Student: The target is a TIR domain-containing protein from Streptomyces: MTATTPEAASGRRLFVSYARPDSEAVQRLVEVLRALHHVPWVDRELESEGGKPWWDRILAEIEACDGIIVVLSPQLFDSVPAEREREYANELGKPPLPVMVEPVTPDILPRELSARQFVDFTRGGPLAGAMLASAVAGLPPAPPLPDPIPKRPDVPSSYLGDLRDRVRAPALSLEEQIHLITELRLRLDLERERQAVVTLLRELQQRRDLCHATWQLLDPLLKDVRGESSEPAPPGDERPAEAGPASGPATPTNPDQGLGTSTHRTPPPGWYPDPSGRHQLRWFWNGCWTRQASDHGKVVDDPNF

The starting minibinder is: GAQEEREFYDIFKKAGRDRYAEFEAGKVTKAYFKEYIKQLKRYLNIVKAKGELPGLDIDELLRFLDELVAAANKYPDNQ

The two are predicted to dock like this:
Amino acid sequence: MTATTPEAASGRRLFVSYARPDSEAVQRLVEVLRALHHVPWVDRELESEGGKPWWDRILAEIEACDGIIVVLSPQLFDSVPAEREREYANELGKPPLPVMVEPVTPDILPRELSARQFVDFTRGGPLAGAMLASAVAGLPPAPPLPDPIPKRPDVPSSYLGDLRDRVRAPALSLEEQIHLITELRLRLDLERERQAVVTLLRELQQRRDLCHATWQLLDPLLKDVRGESSEPAPPGDERPAEAGPASGPATPTNPDQGLGTSTHRTPPPGWYPDPSGRHQLRWFWNGCWTRQASDHGKVVDDPNF
Amino acid sequence: GAQEEREFYDIFKKAGRDRYAEFEAGKVTKAYFKEYIKQLKRYLNIVKAKGELPGLDIDELLRFLDELVAAANKYPDNQ
Repeated sequence: MTATTPEAASGRRLFVSYARPDSEAVQRLVEVLRALHHVPWVDRELESEGGKPWWDRILAEIEACDGIIVVLSPQLFDSVPAEREREYANELGKPPLPVMVEPVTPDILPRELSARQFVDFTRGGPLAGAMLASAVAGLPPAPPLPDPIPKRPDVPSSYLGDLRDRVRAPALSLEEQIHLITELRLRLDLERERQAVVTLLRELQQRRDLCHATWQLLDPLLKDVRGESSEPAPPGDERPAEAGPASGPATPTNPDQGLGTSTHRTPPPGWYPDPSGRHQLRWFWNGCWTRQASDHGKVVDDPNF
Repeated sequence: GAQEEREFYDIFKKAGRDRYAEFEAGKVTKAYFKEYIKQLKRYLNIVKAKGELPGLDIDELLRFLDELVAAANKYPDNQ
């Protein structure tokens, strides 16, 4: 008999560490775990709730779990958040259970996983479920949390780094701008990310190709961050109801400024009469009006557009 | 199919027997062994309810696992 003889528990709390592209496989895995009366925790629900402190919640769930399901796929090893989660769980002594959902060669596995048996869940079905049930039931008990608890890791820079790279892209379409604002808004209430997220939102707001529709979403959000009410722009300065070129140069038969070419489709990028009326010309790019305006040949940034 | 059903059957019997041998050797406690068997039976009942392996006599597997628990119960609790 050893002091480390395993004690199985009924209904384990299981943190599921996975890469985003594997979410369909994770759903199938979670269904089996829940049918076995385990309590899998998956971060998808928190993303849909918005405004929750995401990274702090992830770390708290790792601290509280009885074990960690490591969802193995080639995509896992490109996920720095998942790597940070595994490292923290390991420092806390949480027993890992590798579950393969897509074939992975042993050569790319981290050292702490390479010597462990994994559950082959690549094909699913009753055999994979049996192996999963047996493996979870056989997990050793998690030790008490260390005293003192190891310092919680900061949010991975590569997690925000992908967002930062996208915010700094040379050009952003309207769709890309909306995606970025939505993603950044969801992270805004996460305490450890807040300042970095606010920085990214301000960088997005300063872009010269920011569409008016996107500015309308972004400006109140940044005022709410500072505790300010969402006041409308000063009277007489704003023409937000004028949509992009779909209303302005939707009839591209009149680029009489001599600057653009006309087509019957989306107008080419170029300077057109400013639909707001505050300036002579406004830059139209990638299907939307931008904050770049021109008066007498001098380009200006119009922060109120 | 019959091959998958035979493979499933063999895996479950081996899992039960191997864990029982670990219990007899003192490598796991009786409480751990009984909980392990309980989880295996829970999964068997899920497969039975879904009808996924219709040629498999799941009740026979359940009885086999119950016999292992009965054998374990003949030992003192701190074996």

Tutor: All structures and outcomes here are computed predictions, not measurements, and real binding may differ.

Student: How does a mutant with the binder replacements E7R and R42G fare?

Tutor: It ranks lower, so the start remains the working design. Binder E7 rests against target L127, while binder R42 touches target L36 and H37 and hydrogen-bonds to the L36 backbone. The replacements reverse one charge and remove a side chain, but the mutant has no reliable placement to show which matters.

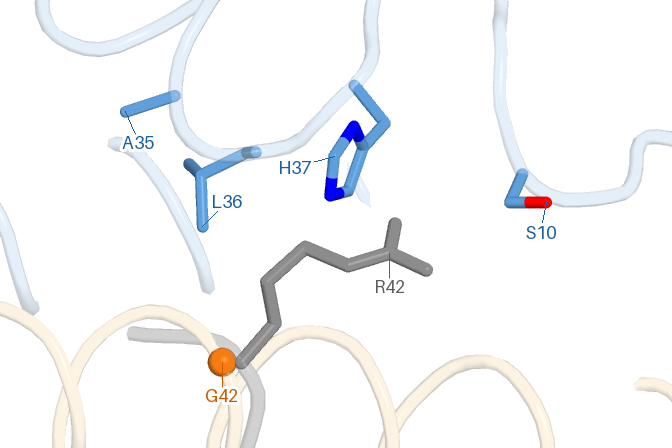
R42G near target S10, A35, L36 and H37, with the old residue gray, the new one orange and the target's residues blue. In every panel, a dashed line is a polar contact in that particular model; only those that persist from model to model count as bonds in the text.

Student: What about T29H with R42S?

Tutor: This also ranks lower, and its position on the target is uncertain. Binder T29 sits in a loop without lasting target contact, so suspicion falls on R42S: serine is probably too short to reach target L36 and H37.

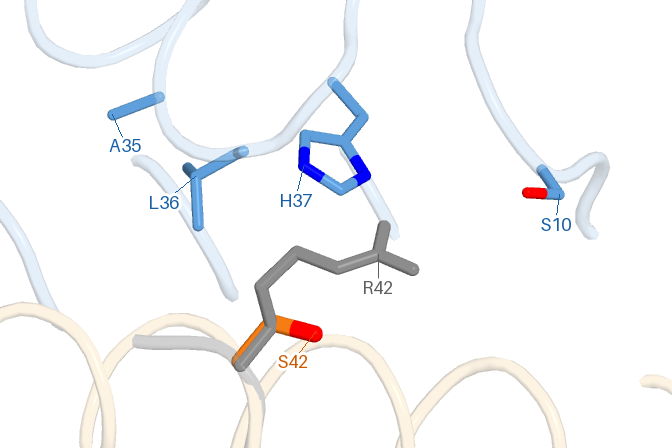
R42S, overlaid on the earlier pose, near target S10, A35, L36 and H37.

Student: And Y32T with L53V?

Tutor: The pair is predicted to diminish binding. Y32, in the binder's second helix, touches target G138 and hydrogen-bonds to its backbone, and binder loop residue L53 meets target P126. Shorter side chains might lose those contacts, though the modelled complex is too uncertain to tell.

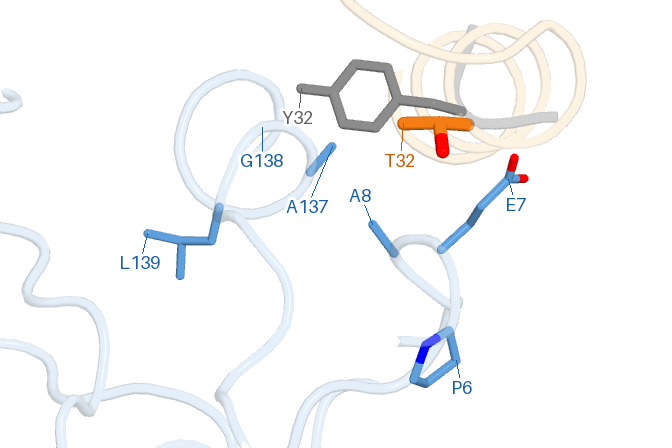
Y32T with target residues including A8, A137 and G138.

Student: What do F12I and E35Y do?

Tutor: They are predicted to boost binding greatly, and this mutant becomes the working design. In the binder's first helix, I12 only grazes target A130, which F12 lies against. In the second, Y35 meets target P6 and A137, whereas E35 meets target A8. Binder R42 also gains a hydrogen bond to target H37. An aromatic ring plausibly suits that nonpolar patch better than a charge, but neither replacement is tested alone.

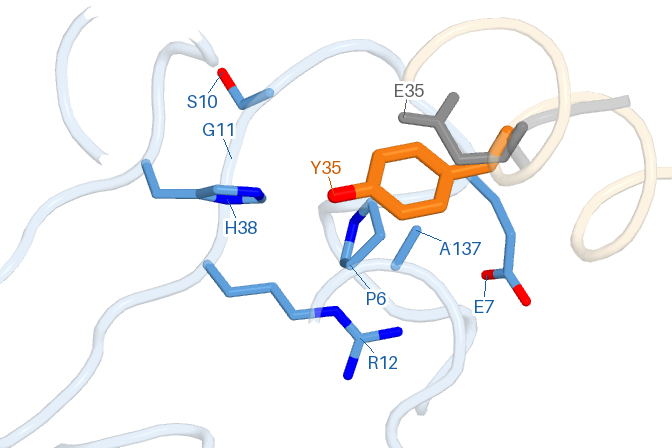
E35Y with target residues including P6, H38 and A137.

Student: How about F8V with R19P?

Tutor: That ranks far lower, with no dependable bound arrangement. Binder F8 covers target P126 and A130, while binder R19 just brushes target G138. Valine offers less surface, and proline may disrupt the first helix because it lacks a backbone hydrogen-bond donor. This mutant cannot separate the two effects.

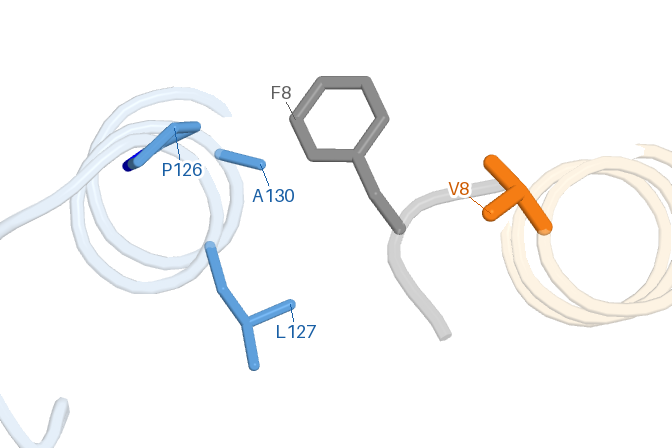
F8V, overlaid on the earlier pose, near target P126, L127 and A130.

Student: What happens with A31N and K34L?

Tutor: The mutant ranks higher and takes over as the working design. Neither second-helix position holds a consistent target contact, before or after. Binder F8 picks up target L127, but the contacts don't explain how these replacements help.

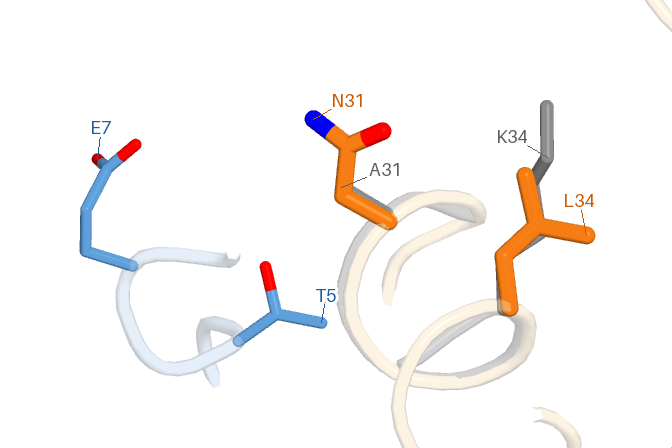
A31N and K34L near target T5 and E7.

Student: And Q39I together with R42I?

Tutor: They are predicted to diminish binding sharply. Binder Q39 and R42 both hydrogen-bond to the target's L36 backbone, and to its H38 and H37 respectively. Isoleucine side chains cannot do that, although I39 touches target A133 and A137, and I42 stays against L36 and H37. Target L127 also exchanges binder I11 for E4. Losing the polar links at both positions together may be the cost.

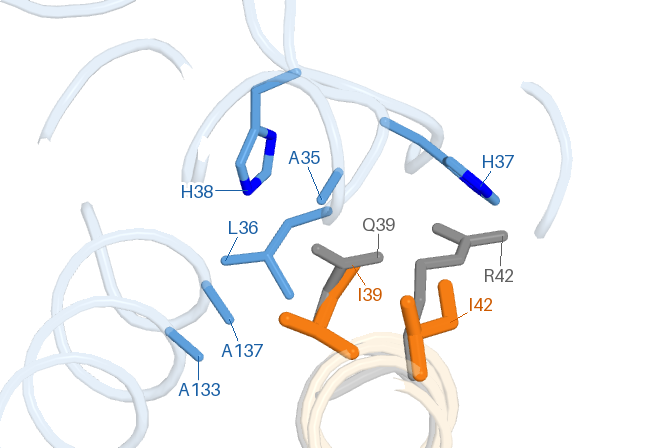
Q39I and R42I with target residues including L36, H37, H38 and A137.

Student: What is the effect of Q39V with Y43N?

Tutor: The mutant ranks far lower. In the working design, binder Y43 nestles among target L36, P126, G129, A130 and A133 and hydrogen-bonds to the P126 backbone. Without that ring and Q39's hydrogen bonds, the binder is modelled elsewhere: its V39 meets target T182, R185 and L186, and its N43 hydrogen-bonds to target T182 and touches L217. The pair probably removes the anchoring at the original site.

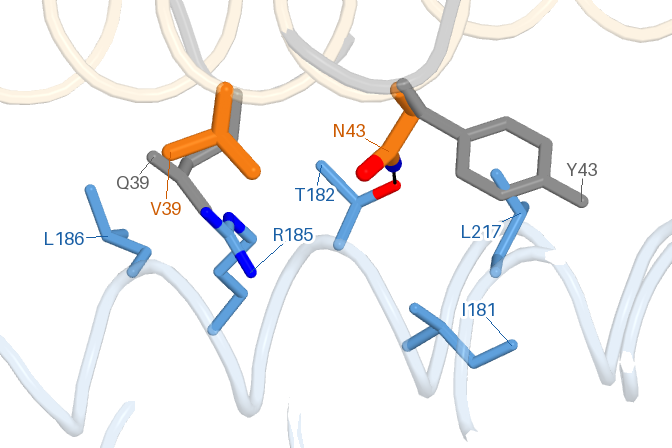
Y43N and Q39V, with the old binder overlaid on the new pose, near target T182, R185, L186 and L217.

Student: What if Q39I comes with N31A?

Tutor: The ranking is about level, so the working design stays. Binder A31 touches the target's E7, and binder I39 again trades hydrogen bonds for nonpolar contact with target A133, keeping A137. That trade seems tolerable with binder R42 present, suggesting that the drop with Q39I and R42I involves the loss of arginine, alone or in combination.

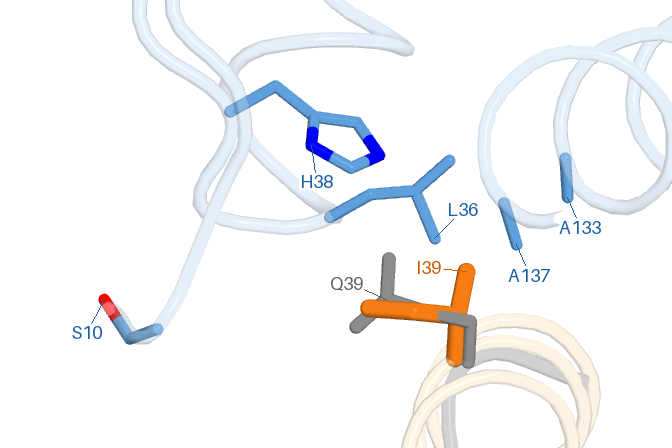
Q39I with target residues including L36, H38, A133 and A137.

Student: How do K27S and L40Y fare?

Tutor: Far lower in the ranking, and the binder cannot be placed with confidence. Its loop residue K27 hardly reaches target M1, whereas its L40 sits against target S134. Tyrosine may be too bulky so close to the target helix, though the loop replacement could contribute.

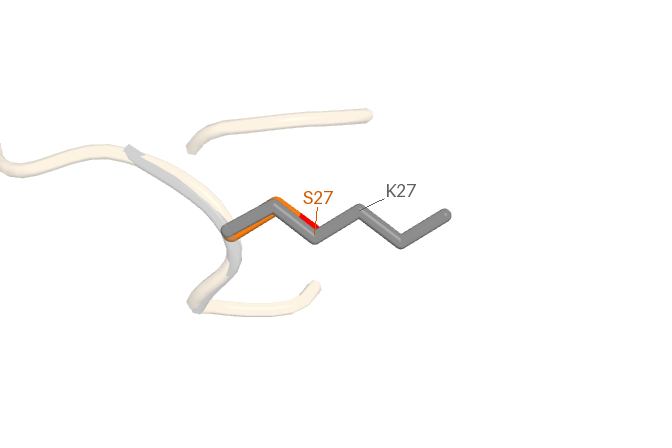
K27S, overlaid on the earlier pose, with no target residue close enough to be drawn.

Student: What about I11F with Y32Q?

Tutor: This pair is predicted to boost binding, and both replacements enter the working design. Binder I11 meets only target L127, while F11 spreads across L127, A130, M131 and S134. Binder Q32 gives up tyrosine's hydrogen bond to target G138 and just skims target P141. The ring's wider coverage of a largely nonpolar helix face may outweigh that loss, but the credit belongs to the pair.

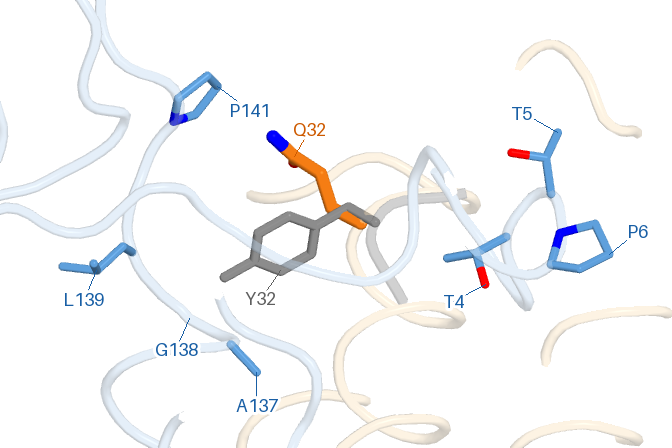
Y32Q with target residues including A137, G138 and P141.

Student: And R42L with V47I?

Tutor: Predicted binding is essentially unchanged, and neither is kept. Binder L42 still lies against target L36 and H37 but loses the hydrogen bond to H37. Binder I47 meets target P126 more fully than valine does, which might compensate. Arginine at binder position 42 therefore seems replaceable in this setting.

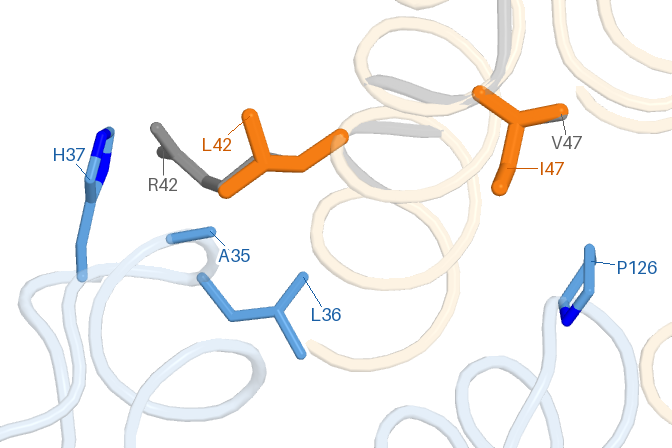
R42L and V47I, with the old binder overlaid on the new pose, near target A35, L36, H37 and P126.

Student: What comes of F11I with Y43F?

Tutor: It ranks about even with the working design, which stands. Binder I11 retains only target M131. Binder F43 loses the hydrogen bond to the target's P126 backbone but keeps the ring's contacts with L36, P126, G129, A130 and A133, so the ring probably matters more than the hydroxyl. Binder E4 and E7 now meet target L127, perhaps offsetting the losses.

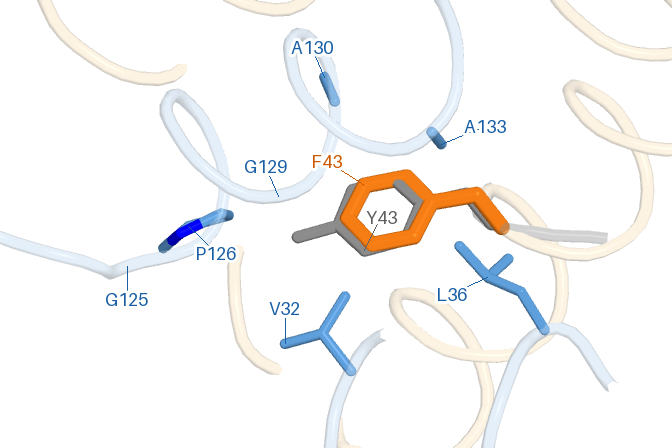
Y43F with target residues including L36, P126, G129, A130 and A133.

Student: How does F8V do alongside E52D?

Tutor: The ranking hardly moves, and the working design is retained. Binder V8 keeps target P126 and L127 but loses A130, and the shorter D52 in the binder's loop only grazes P126. Possibly in compensation, binder E4 touches P126 and hydrogen-bonds to the L127 backbone, and binder E7 meets L127. Since valine is tolerated here, R19P is the likelier cause of the earlier drop with F8V, although the backgrounds differ.

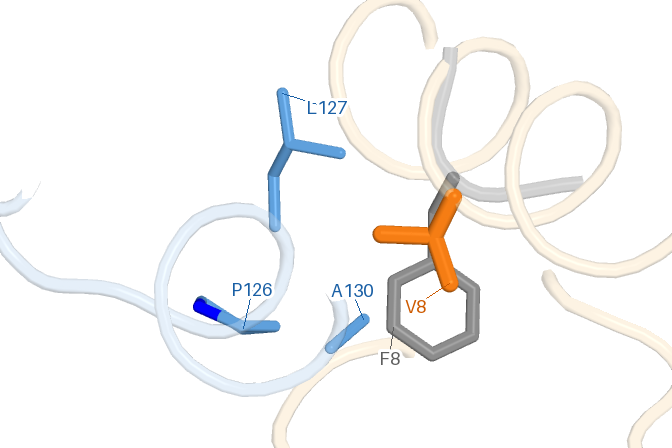
F8V near target P126, L127 and A130.

Student: Which design is best overall?

Tutor: The one carrying I11F, F12I, A31N, Y32Q, K34L and E35Y. It ranks far higher than the start, with a confidently predicted interface. Its sequence is: GAQEEREFYDFIKKAGRDRYAEFEAGKVTKNQFLYYIKQLKRYLNIVKAKGELPGLDIDELLRFLDELVAAANKYPDNQ

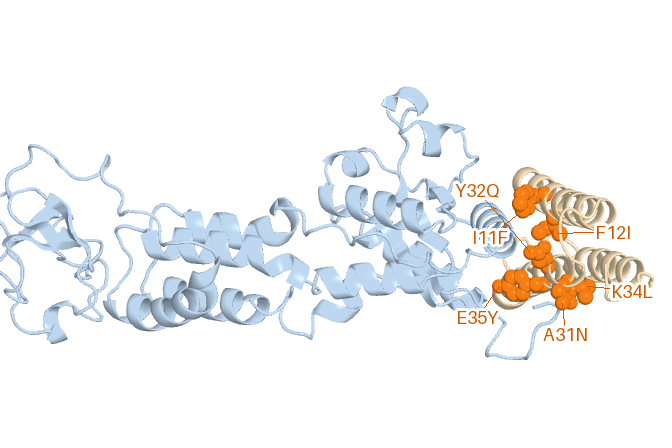
The whole complex, with the target pale blue, the binder pale orange and side chains that differ from the start as orange spheres.

Student: What does this target want from a binder?

Tutor: The predictions favor nonpolar cover over the target's P126 to A137 stretch: an aromatic ring at binder position 43, hydrophobic side chains at 8, 11 and 40, and tyrosines at 35 and 36, the latter hydrogen-bonding to target S134. Binder Q39 and R42 add hydrogen bonds around target L36 to H38, and each can turn nonpolar in some settings. Judging from paired replacements, the predictions disfavor isoleucine at both of those positions at once, very small residues at 42, losing the ring at 43, extra bulk at 40 and proline within the first helix.